# Substitutions in a minibinder against an MTTase N-terminal domain

The target was the MTTase N-terminal domain of the probable threonylcarbamoyladenosine tRNA methylthiotransferase from Pyrococcus horikoshii.

Target sequence: VKVYIENYGCARNRADGEIMAALLYLSGHEIVESPEESEIVVVNSCAVKDPTERKIARRIRELLDNGKKVIVTGCLPHVNPDVIDERVSAILGVKSIDRIVQAVEYAMR

Starting minibinder sequence: SNARLKQRFLNIMKAATRKEQKAMIAGMLRMRKHGDEPSFRRVGRRLSARFKSDGDGATAAEVLSLFDDLTEIIRARRRRNQ

Predicted structure:
Amino acid sequence: VKVYIENYGCARNRADGEIMAALLYLSGHEIVESPEESEIVVVNSCAVKDPTERKIARRIRELLDNGKKVIVTGCLPHVNPDVIDERVSAILGVKSIDRIVQAVEYAMR
Amino acid sequence: SNARLKQRFLNIMKAATRKEQKAMIAGMLRMRKHGDEPSFRRVGRRLSARFKSDGDGATAAEVLSLFDDLTEIIRARRRRNQ
Repeated sequence: VKVYIENYGCARNRADGEIMAALLYLSGHEIVESPEESEIVVVNSCAVKDPTERKIARRIRELLDNGKKVIVTGCLPHVNPDVIDERVSAILGVKSIDRIVQAVEYAMR
Repeated sequence: SNARLKQRFLNIMKAATRKEQKAMIAGMLRMRKHGDEPSFRRVGRRLSARFKSDGDGATAAEVLSLFDDLTEIIRARRRRNQ
């Protein structure tokens, strides 16, 4: 499937995004360079301050409203899970990024 | 299916230093996006040499095998996409 990874935050979080991209690629999925090309968007966020947190929450809603499936990864689920729209297909914490392939496959169902 | 290839990649990542992890990620990206095979193979050789110098010959050999397998799979998938 076509997956776009949208990274927010620090260098460590961006590195986690590239690890997830590599795992998805090795499992036969295509990593695209824009959300418009994708079927699934992985929103990978670090712990954020309030204004950035609201922007990420709004972005998640926009993606869902546009018919994209959304997986949320990174620190946001640990910091403030309540801002994550209930329609997201999966949520992975920082210690679970190696499960991204399973999450994408579940989202495709 | 190469589910074992993904796990082999993760196992080496866990054993690598942070600097080595960055090199693996960057090499993977360049190989995936640009087919930069010489750069990717150099990462594998340097990583293998470090494990060998640490006395871990088994991991050193696995690194070389892993990078060979990754190179072949990425090369094949790049040909399919164009």

None of these binders was made or tested, and all structures and binding effects are computed predictions.

## Arg32 to Trp

With Arg32 to Trp, in the binder's second helix, the candidate was predicted to associate less readily than the starting design. Arginine had rested against the target's Tyr25 and Ile31, whereas the tryptophan variant could not be placed reliably on the target. The loss of charge or the bulk of the rigid ring may have been responsible. Arg32 was retained.

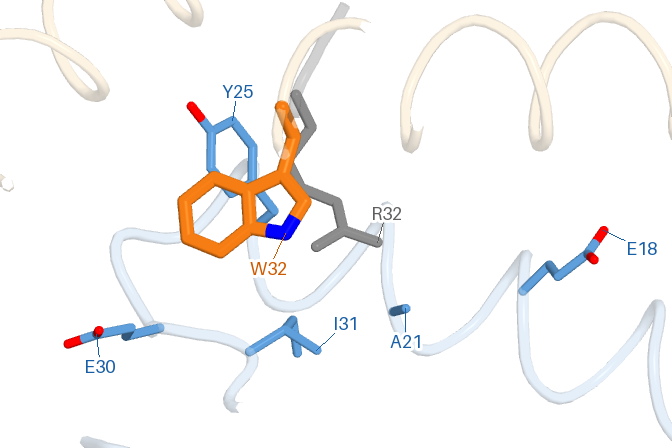
Arg32 to Trp, with the old side chain in gray, the new one in orange, and target residues including Tyr25 and Ile31 in blue. Dashes in these pictures mark polar contacts in a single prediction; only those that persist from model to model count as bonds in the text.

## Leu70 to Met

The Leu70 to Met candidate, altered in the fourth helix, looked like a better binder than the starting design in the predictions. Both side chains packed against the target's Leu26, and elsewhere the binder's Lys6 gained a contact with target Val101. Methionine is unbranched and more flexible than leucine, so it may have fitted more easily against the same nonpolar partner. This candidate became the best design so far.

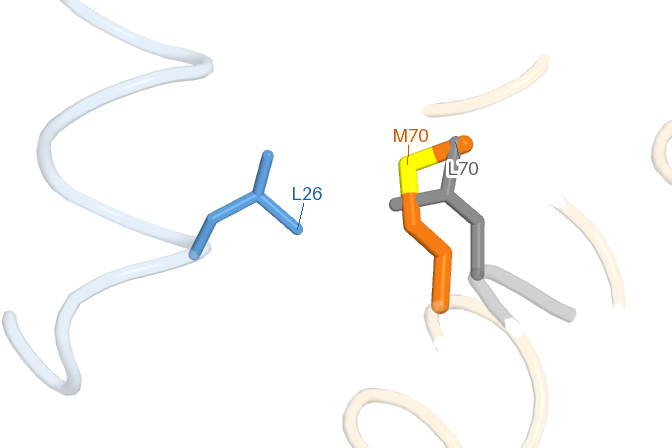
Leu70 to Met beside the target's Leu26.

## Arg77 to Asp

Changing Arg77 to Asp, also in the fourth helix, severely hurt predicted binding. Arginine had formed hydrogen bonds to the backbone of target Tyr25 and His29 while lying against Gly28. No dependable bound arrangement emerged for the variant. Aspartate is short and its carboxylate cannot donate hydrogen bonds, so it probably could not replace those links. The substitution was dropped.

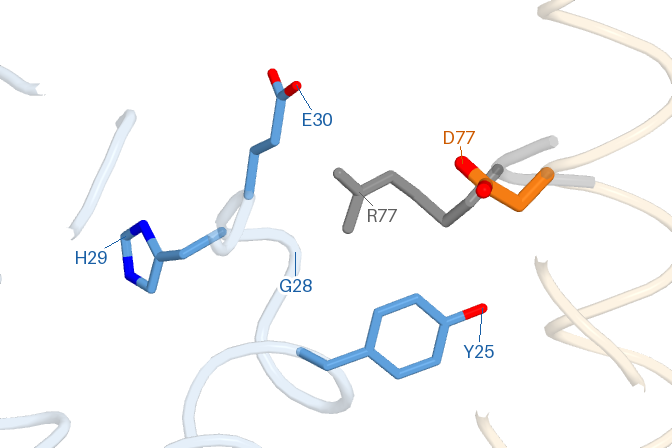
Arg77 to Asp near the target's Tyr25, Gly28, His29 and Glu30.

## Phe9 to Met

The candidate carrying Phe9 to Met, in the first helix, behaved in the modelling as a badly compromised binder. The phenyl ring had covered the target's Ala22 and Leu26, and without it the binder's placement became uncertain. Since methionine is also nonpolar, the result suggested that this site needed the breadth or rigidity of the ring as well as its hydrophobicity. Phe9 stayed.

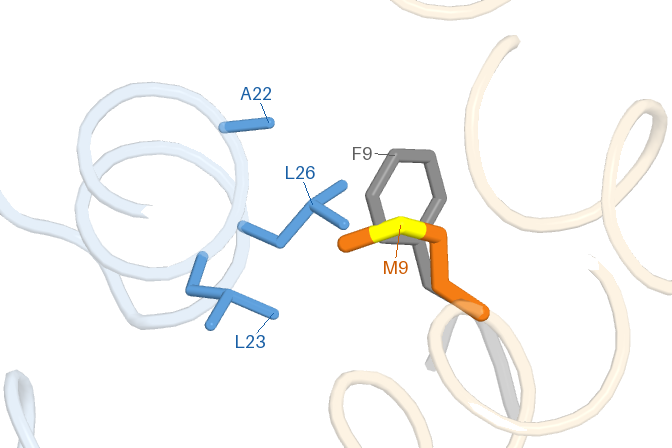
Phe9 to Met, superimposed on the earlier design's pose, with the target's Ala22, Leu23 and Leu26.

## Lys6 to Phe

Substituting Lys6 to Phe in the first helix gave a candidate expected to associate less readily than the best design so far. Lysine had touched the target's Leu23 and Val101. Such nonpolar neighbours might seem to invite an aromatic ring, but the variant yielded no trustworthy complex. The space may have accommodated a flexible chain more easily than a bulky, rigid group. The substitution was not kept.

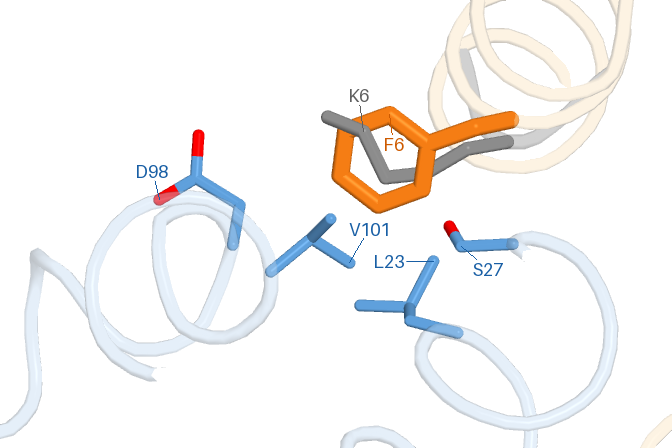
Lys6 to Phe among the target's Leu23, Ser27, Asp98 and Val101.

## Arg32 to Met

As modelled, the Arg32 to Met candidate looked like a worse binder than the best design so far. Methionine resembles the nonpolar stem of arginine and might have preserved its packing against target Tyr25 and Ile31, but the binding geometry was too uncertain to tell. Together with the tryptophan result, this suggested that arginine's charged tip mattered. Arg32 again remained.

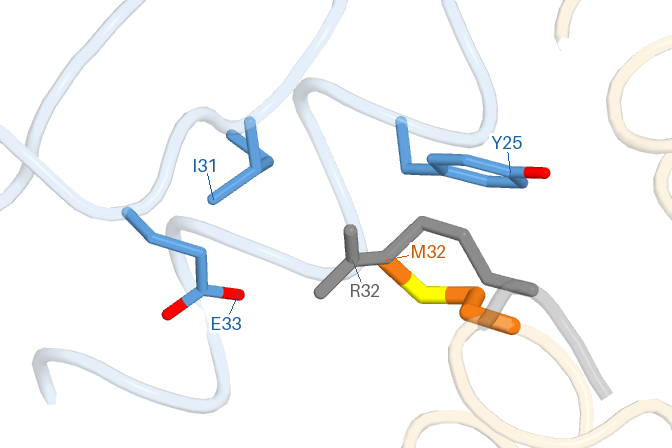
Arg32 to Met with the target's Tyr25, Ile31 and Glu33.

## Met28 to Gln

The Met28 to Gln substitution, in the second helix, greatly hurt computed binding. Methionine had lain against the target's Ala22 and Leu26, sharing that patch with the binder's Phe9. The glutamine variant had no well-defined position on the target. The two side chains are similar in length, so the likely cost was placing a polar amide against a surface whose side chains offered no hydrogen bonds. Met28 was retained.

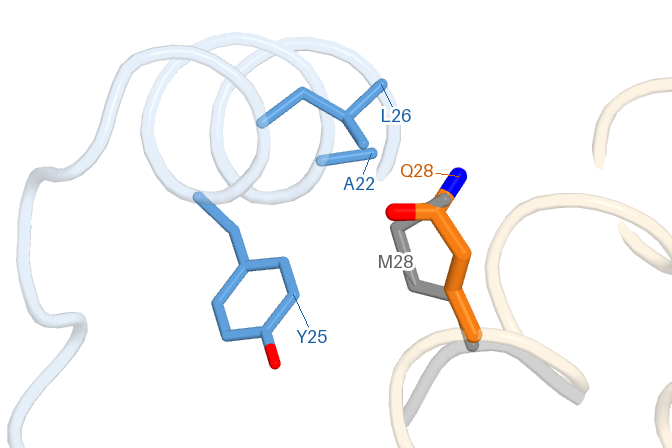
Met28 to Gln beside the target's Ala22, Tyr25 and Leu26.

## Phe9 to Asn

The Phe9 to Asn candidate behaved as a severely compromised binder in the predictions. The ring's packing against target Ala22 and Leu26 gave way to an unreliable complex from which no contacts could be read. Asparagine is both smaller and more polar than phenylalanine, and the outcome, like that for methionine, pointed to a need for a broad nonpolar face. Phe9 was left in place.

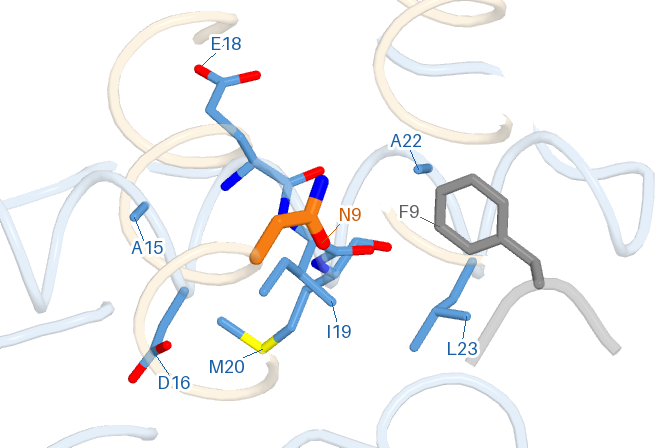
Phe9 to Asn, superimposed on the earlier design's pose, with target residues including Ile19, Ala22 and Leu23.

## Ile73 to Phe

With Ile73 to Phe, in the fourth helix, the candidate was predicted to associate far more readily than the best design so far. Isoleucine had made no consistent contact with the target, but phenylalanine reached its Leu26. The longer side chain probably helped to bury that leucine, which was already contacted by the binder's Phe9, Met28 and Met70. Phe73 was carried forward alongside Met70.

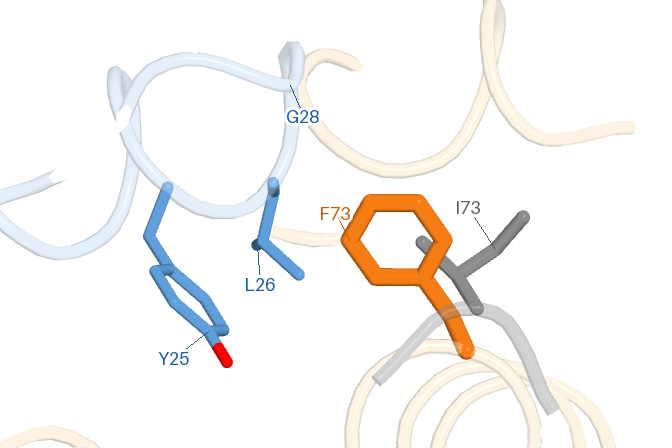
Ile73 to Phe near the target's Tyr25, Leu26 and Gly28.

## Lys6 to Ala

The Lys6 to Ala candidate looked like a better binder in the calculations. Alanine kept the contact with target Leu23 and gave up the one with Val101, while the binder's Lys14 gained a salt bridge to target Asp98. A methyl group may have let the first helix settle more comfortably, and it also removed a charge from nonpolar surroundings. Ala6 joined Met70 and Phe73 in the best design so far.

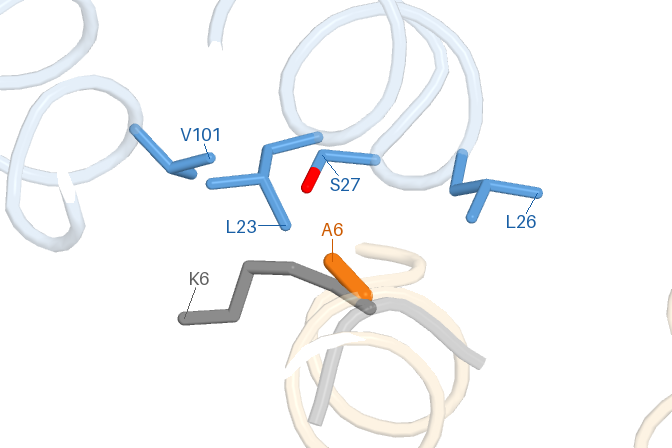
Lys6 to Ala with the target's Leu23, Leu26, Ser27 and Val101.

## Ala6 to Ile

Changing Ala6 to Ile sharply hurt predicted binding. Where alanine had touched target Leu23, isoleucine met Leu26, Ser27 and Val101. The binder's Phe9 exchanged target Ala22 for Leu23, and its Leu10 and Leu29 picked up target Leu23 and Glu18, respectively. The salt bridges from binder Lys14 to target Asp98 and from binder Lys33 to target Glu33 disappeared.

The branched side chain appeared to have shifted the binder on the target, and the new packing evidently did not repay the disturbance. Ala6 was kept.

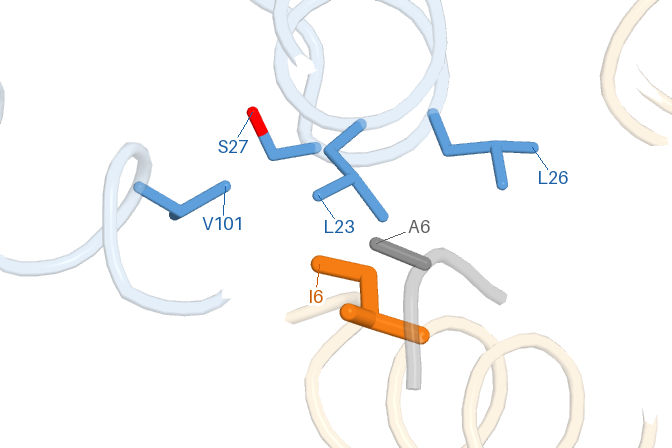
Ala6 to Ile with the target's Leu23, Leu26, Ser27 and Val101.

## Arg32 to Lys

In the modelling, the Arg32 to Lys candidate behaved as a binder roughly equivalent to the best design so far. Lysine still lay against target Tyr25 but no longer reached Ile31. The binder's Phe73 gained a contact with Tyr25, and its Lys33 lost the salt bridge to target Glu33. A long, positively charged side chain thus seemed sufficient here, even without the Ile31 contact. With no clear gain, Arg32 stayed.

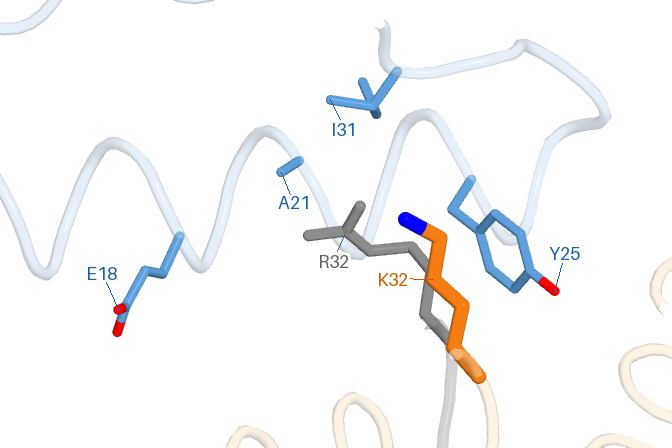
Arg32 to Lys near the target's Glu18, Ala21, Tyr25 and Ile31.

## Met13 to Trp

Substituting Met13 to Trp in the first helix gave a candidate expected to associate about as readily as the best design so far. Either side chain rested on the target's Ile19. The binder's Leu10 gained a contact with target Leu23, and its Arg18 was no longer close to the like-charged target Arg12. These apparently favorable shifts brought no net benefit, which the contacts did not explain. The position seemed to have room for a larger nonpolar group, but Met13 was retained.

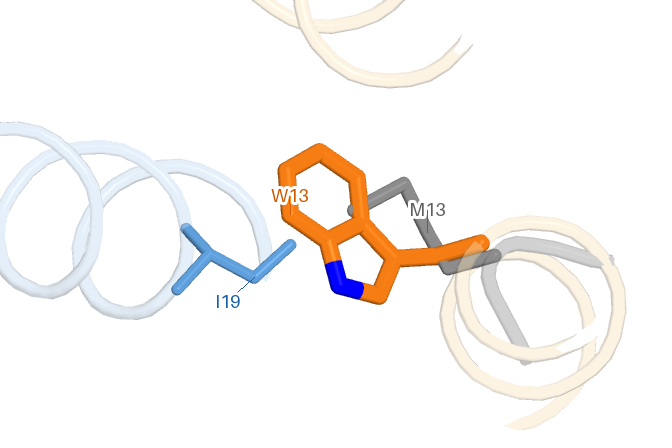
Met13 to Trp beside the target's Ile19.

## Arg77 to Trp

The Arg77 to Trp candidate looked like a far worse binder in the predictions. Arginine had packed against target Tyr25 and Gly28 and hydrogen-bonded to the backbone of Tyr25 and His29. With tryptophan, no convincing binding mode was found. An indole can donate a hydrogen bond, but its donor is fixed within a bulky ring and probably could not approach the backbone in the same way. The substitution was discarded.

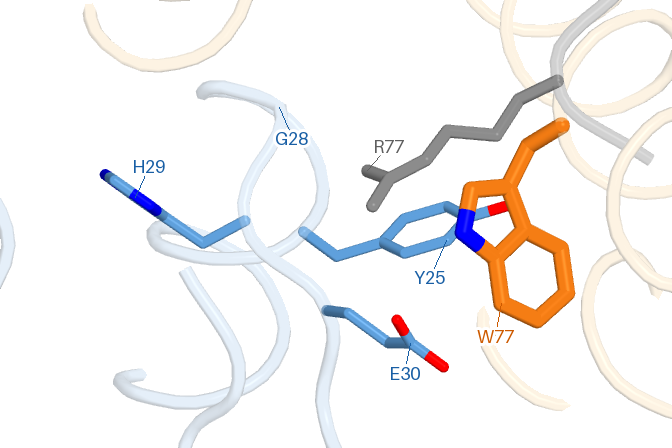
Arg77 to Trp near the target's Tyr25, Gly28, His29 and Glu30.

## Arg32 to Leu

The Arg32 to Leu substitution hurt computed binding. Leucine kept the contact with target Tyr25 and lost Ile31. The binder's Met28 and Phe73 came into contact with Tyr25 as its Ile74 withdrew, and the salt bridge from binder Lys33 to target Glu33 was lost. Lysine had caused several of the same shifts without penalty, so the missing positive charge was a plausible cause, although the lost Ile74 packing may have contributed. Arg32 remained.

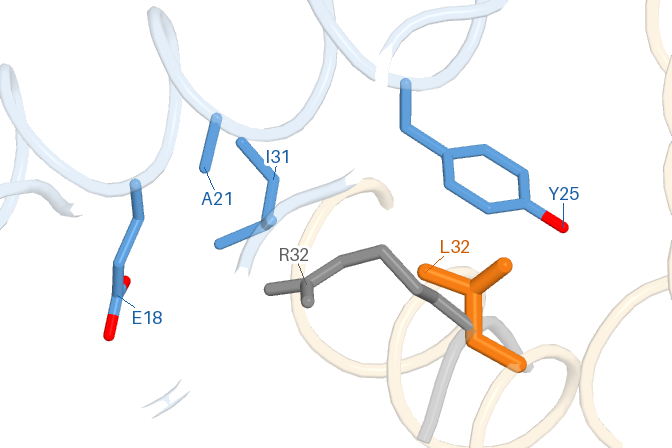
Arg32 to Leu near the target's Glu18, Ala21, Tyr25 and Ile31.

## Arg77 to Gln

As modelled, the Arg77 to Gln candidate behaved much like the best design so far. Glutamine stayed against target Tyr25 and hydrogen-bonded to the backbone of Gly28, in place of arginine's bonds to the backbone of Tyr25 and His29. Set beside aspartate and tryptophan, this suggested that a flexible hydrogen-bond donor mattered more here than a positive charge. The substitution offered no clear advantage and was not adopted.

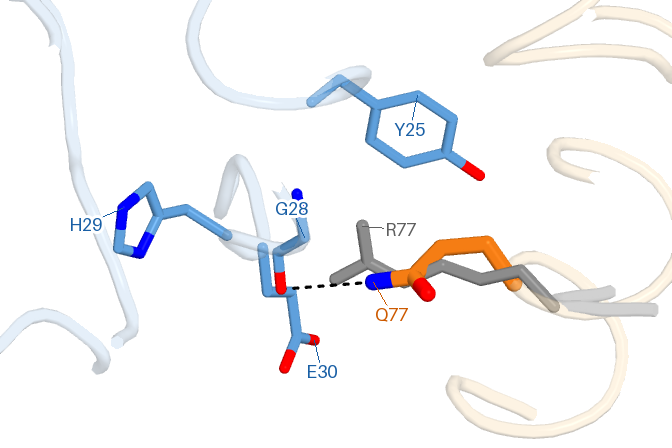
Arg77 to Gln near the target's Tyr25, Gly28, His29 and Glu30.

## The resulting design

The best design overall combined Lys6 to Ala, Leu70 to Met and Ile73 to Phe. It was predicted to bind far better than the starting design, and its interface was modelled with confidence.

Final sequence: SNARLAQRFLNIMKAATRKEQKAMIAGMLRMRKHGDEPSFRRVGRRLSARFKSDGDGATAAEVLSLFDDMTEFIRARRRRNQ

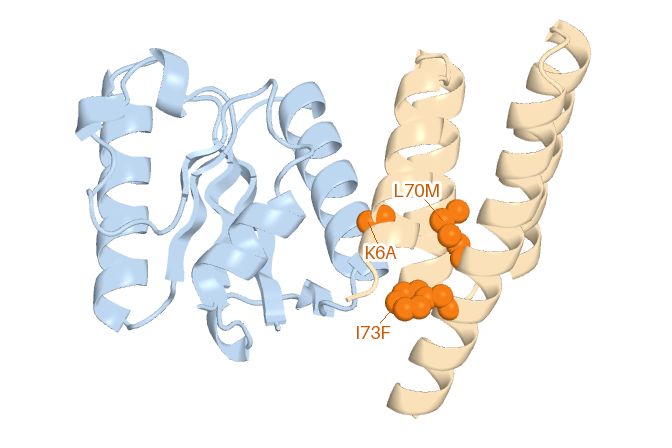
The whole final complex, with the target in pale blue, the binder in pale orange, and the substituted side chains Ala6, Met70 and Phe73 as orange spheres.

## What the target wants from a binder

The predictions favored nonpolar packing around the target helix bearing Ala22, Tyr25 and Leu26. The binder's Phe9 and Met28 covered Ala22 and Leu26, its Met70 and Phe73 also met Leu26, and its Ile74 lay against Tyr25. Phenylalanine was strongly preferred at binder positions 9 and 73, and methionine was the better of the residues compared at 28 and 70. Position 6, facing target Leu23, did best with a small alanine, whereas position 13 accepted methionine or tryptophan against target Ile19.

Among the polar residues, the predictions favored a long, positively charged side chain, arginine or lysine, at binder position 32 beside target Tyr25. At position 77 they favored a flexible donor, arginine or glutamine, able to reach the target backbone between Tyr25 and His29.

The changes to avoid, on this computed evidence, were bulky rigid or branched groups at binder position 6, loss of the ring at 9, a polar amide at 28, uncharged hydrophobic residues at 32, and a short acid or large aromatic at 77.